# Tuning a minibinder against an Enterococcus YhcH/YjgK/YiaL family protein

The target was a YhcH/YjgK/YiaL family protein from Enterococcus, or possibly one domain of it, and the binder was a 76-residue miniprotein.

Target sequence: MEETQFEAHRNFVDLQIVLEGEEYIAWNKIGDLTEAIPYNAERDVQKFTGKDAHKMKMSEGMAYICFPWDGHKAVFHVDQPLRFKKAVIKLALN

Starting design: SYKISFRVIDEDGDEEEEEISEGDYGAEMKSYAKKQSKVLKKALKDGDYDNLYVPLNPEWKDVLKKFLKIFEEIAQ

Co-folded model of the target and the binder:
Amino acid sequence: MEETQFEAHRNFVDLQIVLEGEEYIAWNKIGDLTEAIPYNAERDVQKFTGKDAHKMKMSEGMAYICFPWDGHKAVFHVDQPLRFKKAVIKLALN
Amino acid sequence: SYKISFRVIDEDGDEEEEEISEGDYGAEMKSYAKKQSKVLKKALKDGDYDNLYVPLNPEWKDVLKKFLKIFEEIAQ
Repeated sequence: MEETQFEAHRNFVDLQIVLEGEEYIAWNKIGDLTEAIPYNAERDVQKFTGKDAHKMKMSEGMAYICFPWDGHKAVFHVDQPLRFKKAVIKLALN
Repeated sequence: SYKISFRVIDEDGDEEEEEISEGDYGAEMKSYAKKQSKVLKKALKDGDYDNLYVPLNPEWKDVLKKFLKIFEEIAQ
């Protein structure tokens, strides 16, 4: 049984844009989550478990931004359409 | 500086991610970037973020302006 986990990134701000299909995104501030996998500097990712503080349906043309303190977790999309495509733009923090 | 990737889930549920070299954009990505730049520009002008979800952060507007510039570059 695979566990669904939140993730966060320290070196980039992510803009994620749904291009085809839809998905649900769960969010919580990482300060309110529990670390599950320690920060991996090569992948720039840390993983967490915890409650969904907010859940949003993202459909075609919608976008969201994840700052380093935004724990986000993609929940599986609906079956229609079968294909899902998302663009991720990572903006490096100075 | 920025990086762009596509994340695609196909009909079998398999996920694939492809990182795109800067300046090596296909016609479909340029079309999407042109559309998204219009959406972002309108949101910034009107304060209407129904097509954008921005987490609680006081600096989000400055970040959105940077992403708008990136989309405009991609669309050219």

All structures and binding effects described here came from computer prediction, not from experiments.

The binder's first strand lay alongside the target strand running from F84 to A92, joined by backbone hydrogen bonds. A binder loop made a second backbone pairing, through N51 and Y53, with target A63 and I65. From the second helix, binder F67 and F71 reached into a hydrophobic patch around target L15 and I89, while Y32 on the first helix rested against target L19.

Each candidate was built on the best design so far and compared with it. Only mutations from improved candidates were carried forward.

## Candidate 1: V8E + E11I + P55L

The V8E + E11I + P55L variant was predicted to be a weaker binder than the starting design. Binder V8 had touched target K85, loop residue P55 had sat against target I65 and D70, and E11 had had no steady partner. The variant could not be placed reliably, so its contacts offered no explanation.

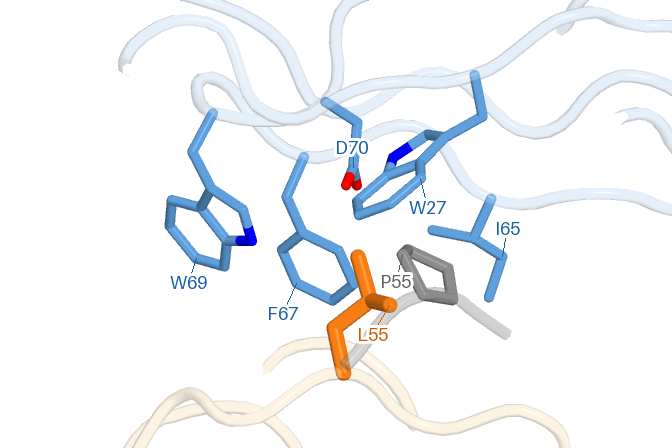
P55L near target W27, I65, F67, W69 and D70, with the old side chain gray, the new one orange and target residues blue. Each close-up shows one of several predicted models, with close polar atoms joined by dashes; the text goes by what most predictions agree on, which may be fewer bonds.

## Candidate 2: V8E + I9E + Y53V

As a result of V8E + I9E + Y53V, predicted affinity was neither gained nor lost. On the binder's strand, E8 still met target K85 and E9 still met target F84. In the loop, V53 kept tyrosine's backbone bonds and its contacts with target M56, M58 and Y64. Backbone pairing needs no particular side chain, which may explain the tolerance.

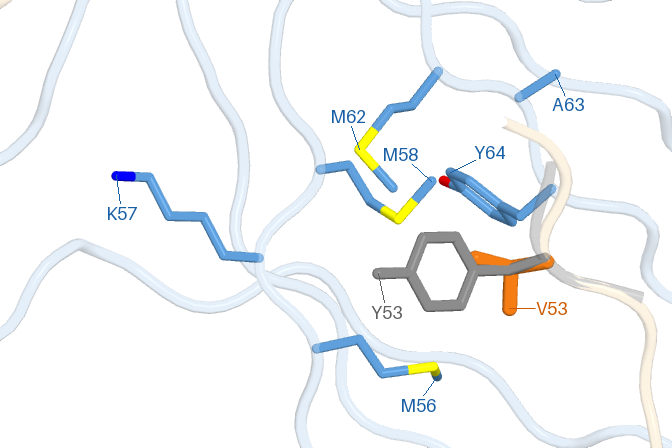
Y53V beside target M56, M58 and Y64.

## Candidate 3: S5L + P55N

With S5L + P55N, the modelled binder held the target much as the starting design did. Binder L5 kept serine's backbone bond to target V88 and added contact with target K90, whose long hydrocarbon stem can accommodate a leucine. N55 traded proline's packing for glancing contacts.

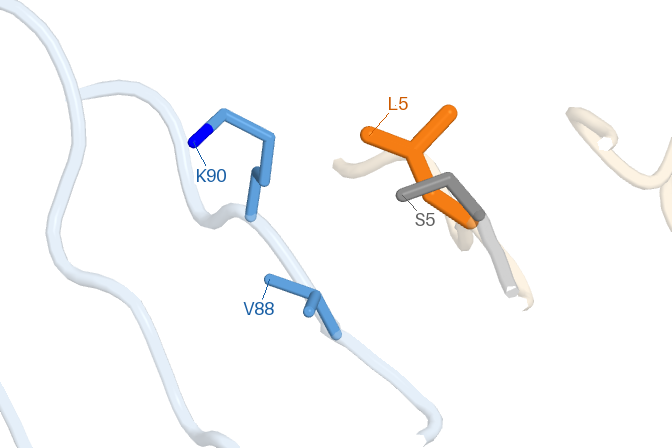
S5L beside target V88 and K90.

## Candidate 4: R7V + V63D

Carrying R7V + V63D, the binder was expected to attach less firmly. Binder R7 had paired with the backbone of target K86, and V63 in the second helix had leaned on target F67. No trustworthy complex emerged. Placing a charge against that aromatic ring might have been costly, but neither mutation was tested alone.

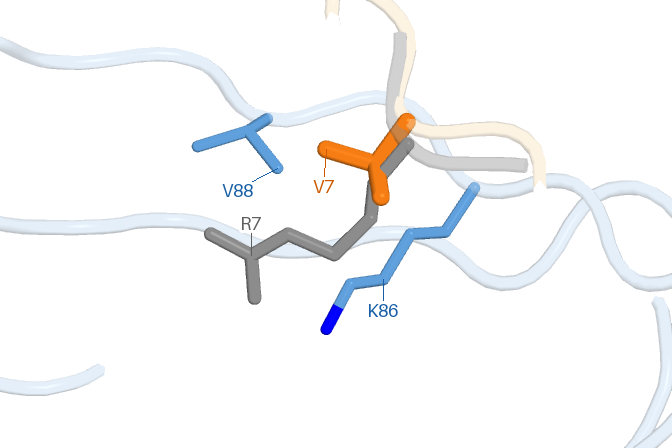
R7V near target K86 and V88.

## Candidate 5: R7F

R7F was predicted to leave the binder just as able to bind. Phenylalanine kept the backbone bond, lay against target K86 and V88, and removed a positive charge close to K86. That apparent repulsion was probably not limiting.

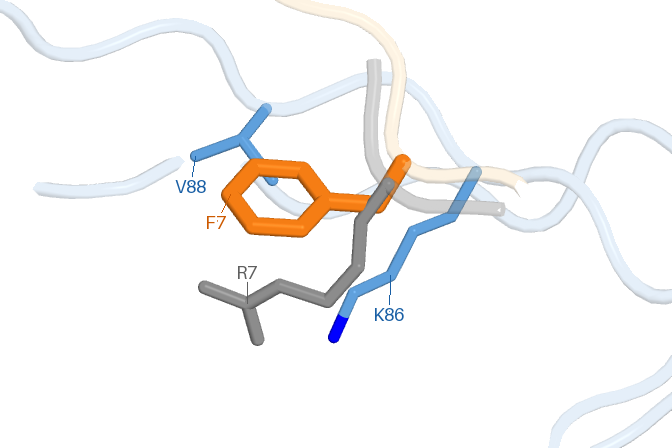
R7F beside target K86 and V88.

## Candidate 6: I9V + L52M

When I9V + L52M was tried, modelled binding held steady. The smaller V9 retained both backbone and side-chain contact with target F84. In the binder's loop, M52 only grazed target A63 and I65, where leucine had rested against A63. Both swaps preserved hydrophobic character.

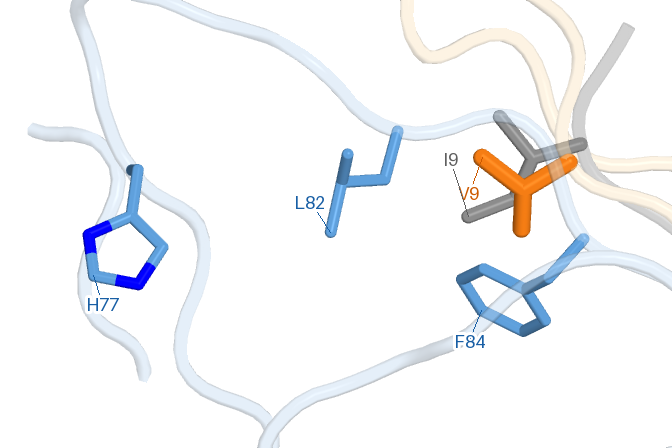
I9V near target H77, L82 and F84.

## Candidate 7: I9L + E15L

The I9L + E15L variant was a stronger binder in the prediction and became the best design so far. Binder L9 kept its hold on target F84 and also reached F76 and L82. Leucine branches farther from the backbone than isoleucine, which may suit this nonpolar cluster. On the binder's second strand, position 15 went from no steady contact to brushing target F84. Either mutation could have contributed.

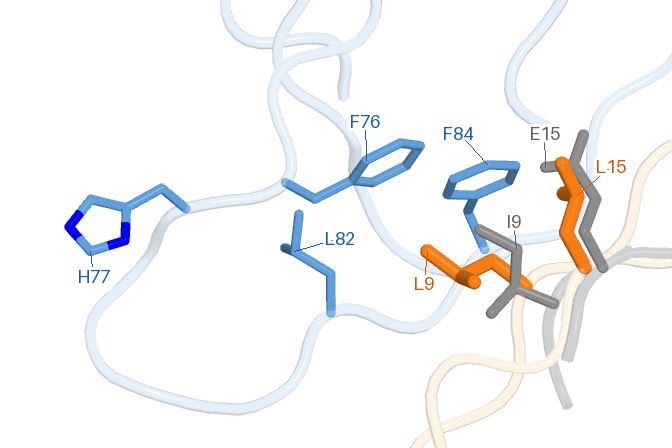
I9L and E15L near target F76, L82 and F84.

## Candidate 8: S5L + V8S + Y32R

As a result of S5L + V8S + Y32R, predicted affinity was gained, and all three were kept. Binder L5 again added contact with target K90, while S8 and R32 preserved their predecessors' contacts with target K85 and L19, respectively. Since S5L had also appeared in an unimproved candidate, its new contact did not clearly explain the gain.

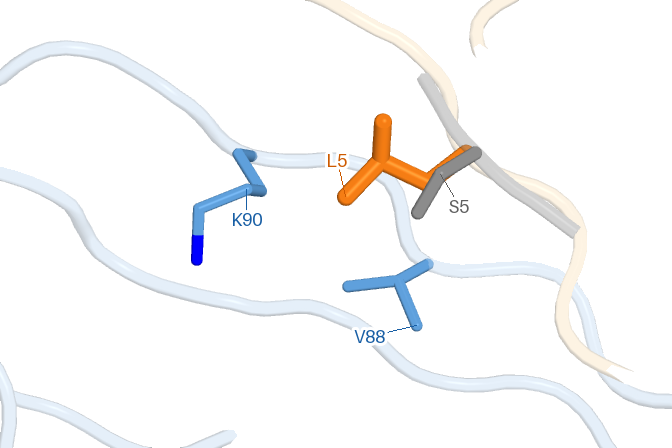
S5L next to target V88 and K90.

## Candidate 9: K3R + E28L + Q36T

With K3R + E28L + Q36T, the modelled binder held the target more tightly and became the best design so far. In the first helix, binder E28 had formed a salt bridge with target K85 but sat near the like-charged target E20. L28 gave up both and nestled against target L19 and E20, plausibly a favorable exchange.

The other mutations shed contacts. Binder R3 kept its backbone bond to target K90 but lost the packing there, and T36 lost a hydrogen bond to target G61 and only skimmed I17.

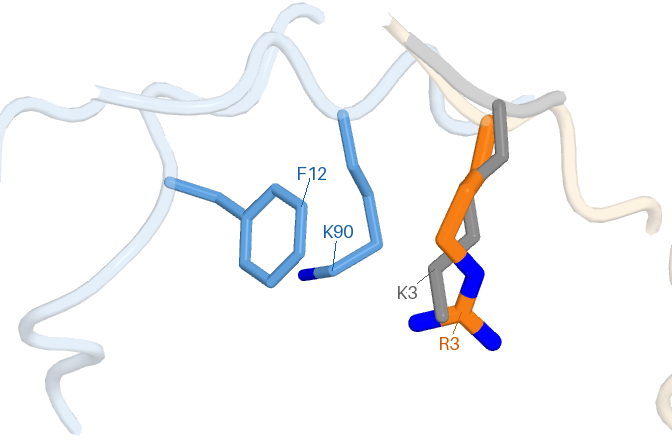
K3R beside target F12 and K90.

## Candidate 10: P55N

Carrying P55N, the binder was expected to attach more firmly, and the mutation was retained. Proline had rested on target F67 and D70, whereas asparagine met target W27 and formed a backbone hydrogen bond to W69. Binder V54 also gained contact with target F67, suggesting that the loop settled differently without proline's constraint. P55N had brought no predicted gain in candidate 3, so its benefit apparently depended on the surrounding sequence.

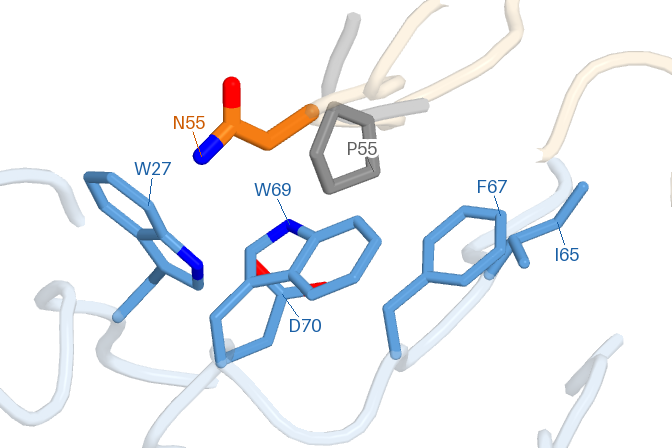
P55N among target W27, F67, W69 and D70.

## Candidate 11: I4V + F6E + R32N

I4V + F6E + R32N was predicted to leave the binder just as able to bind. On the binder's strand, V4 settled against target I89, which isoleucine had only grazed, while E6 lost target K85 and A87 but kept L19. Binder R32 had by now acquired a salt bridge to target E60 and a hydrogen bond to L19's backbone. N32 lost both, so neither seemed essential.

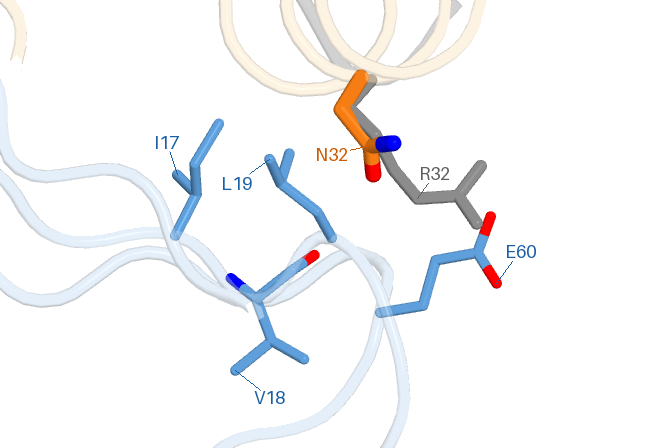
R32N near target L19 and E60.

## Candidate 12: R3F

When R3F was tried, modelled binding held steady. The ring added contacts with target F12 and K90 and preserved the backbone bond. Elsewhere, binder E11 lost a salt bridge to target R83, which may have offset any benefit.

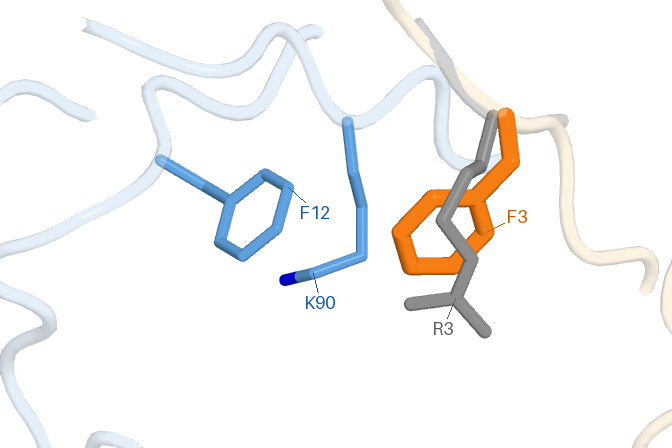
R3F beside target F12 and K90.

## Candidate 13: I4V + F6E

The I4V + F6E variant was no different from the best design so far in predicted binding. Binder V4, like isoleucine, made only slight contact with target V88 and I89, and E6 again retained just target L19. This part of the strand seemed to tolerate less hydrophobic bulk.

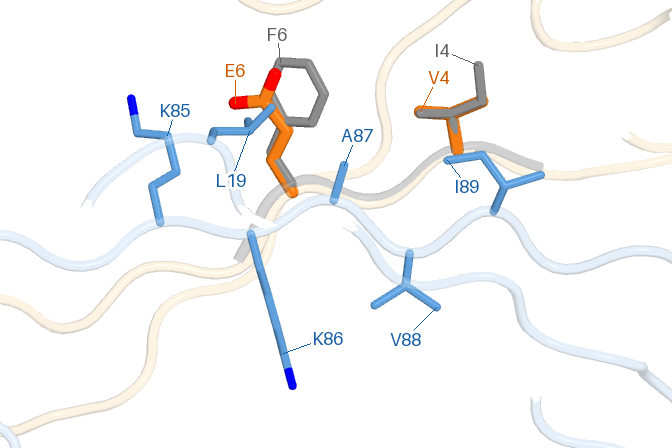
F6E and I4V near target L19, K85, A87, V88 and I89.

## Candidate 14: F6E

As a result of F6E alone, predicted affinity was neither gained nor lost. Glutamate gave up the ring's contacts with target K85 and A87, while binder M29 shifted from target I17 to L19. The aromatic ring appeared dispensable.

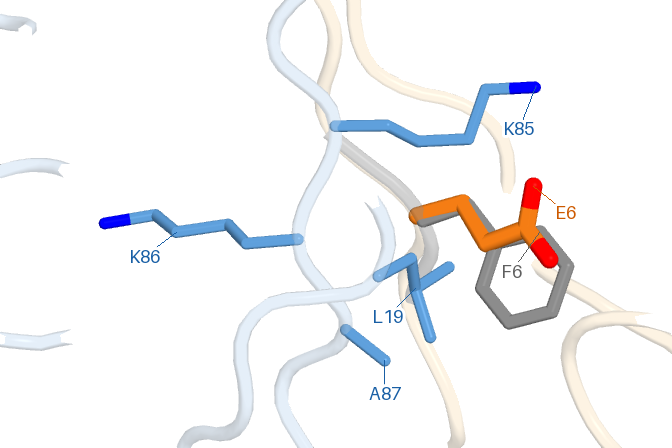
F6E near target L19, K85 and A87.

## Candidate 15: L9K + Y53E + F71L

With L9K + Y53E + F71L, the modelled binder held the target far more loosely. Binder K9 retained leucine's contacts, but E53 lost the backbone bonds to target A63 and I65 and kept only M56. In the second helix, L71 touched target L15 but no longer I89. Valine at 53 had preserved the pairing, so a charge disrupting this largely nonpolar site was a plausible cause, though not an isolated one.

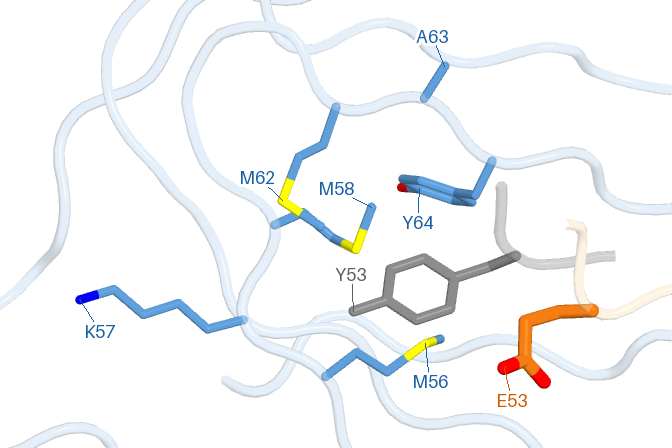
Y53E near target M56, M58, A63 and Y64.

## Candidate 16: I4E + E11D + L52A

Carrying I4E + E11D + L52A, the binder was expected to attach far less firmly. Binder I4 had lain near target V88 and I89, E11 had bridged to target R83, and L52 had covered target A63 and I65. The new complex was too uncertain to interpret. Adding charge at 4 or removing bulk at 52 could have hurt, since the substitutions tolerated there were hydrophobic and of similar size.

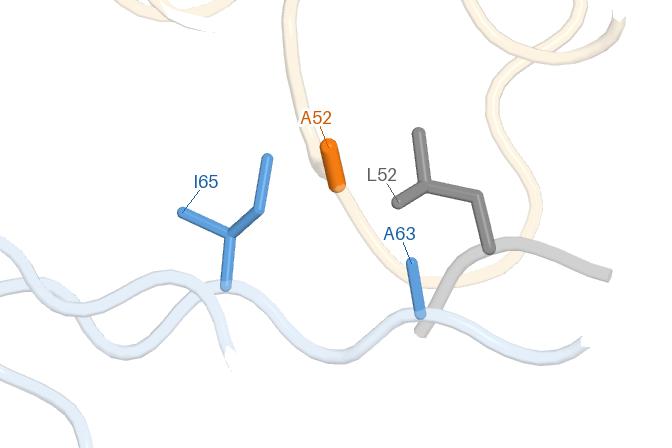
L52A near target A63 and I65, with the variant laid onto the earlier design's pose.

## Candidate 17: R32H + L40F + F71W

R32H + L40F + F71W was predicted to leave the binder less able to bind. Binder H32 lost the salt bridge to target E60, a loss tolerated in candidate 11. Binder F40 and W71 both left target L15, with F40 moving to I17 and A63, and W71 to I17, L19 and A87. The larger rings may have fitted this patch poorly.

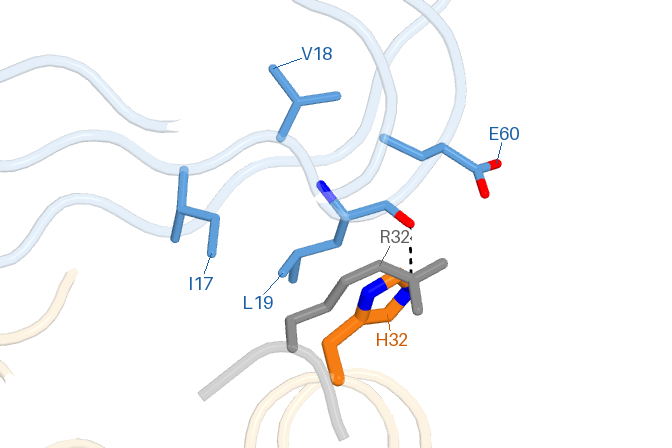
R32H near target L19 and E60.

## The best design

Candidate 10 was the best overall, with a confidently modelled interface and far better predicted binding than the start. It carried K3R + S5L + V8S + I9L + E15L + E28L + Q36T + Y32R + P55N.

Final sequence: SYRILFRSLDEDGDLEEEEISEGDYGALMKSRAKKTSKVLKKALKDGDYDNLYVNLNPEWKDVLKKFLKIFEEIAQ

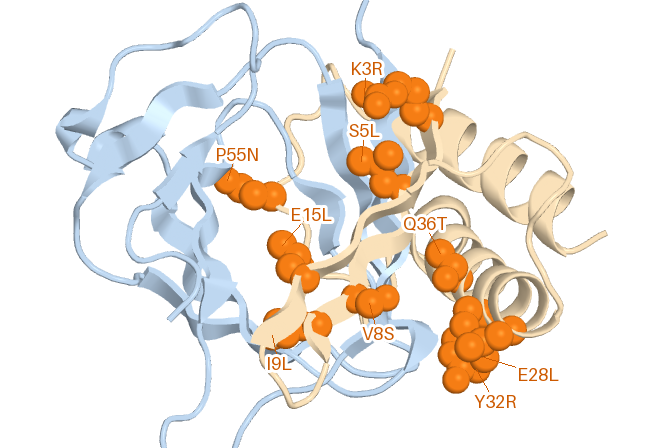
The final complex, with the target pale blue, the binder pale orange and side chains that differ from the start shown as orange spheres.

## What this target wants

The predictions favored two backbone pairings: the binder's first strand along target F84 to A92, and binder positions 51 and 53 against target A63 and I65. Side chains at binder 3, 6 and 7 were flexible choices, and extra aromatic contact at 3 or 7 brought no predicted gain.

Hydrophobic packing supported these pairings. The favored design placed leucine at 9 by target F76 and F84, leucine at 28 by target L19, and L40, F67 and F71 around target L15. Its loop had a sizeable hydrophobic residue at 52, an uncharged one at 53, and asparagine at 55, the only mutation predicted to help when made alone.

The predictions argued against acidic residues at binder 4, 53 and 63, alanine at 52, larger rings at 40 and 71, and leucine at 71. Each of these appeared only alongside other mutations, so the warnings remain tentative.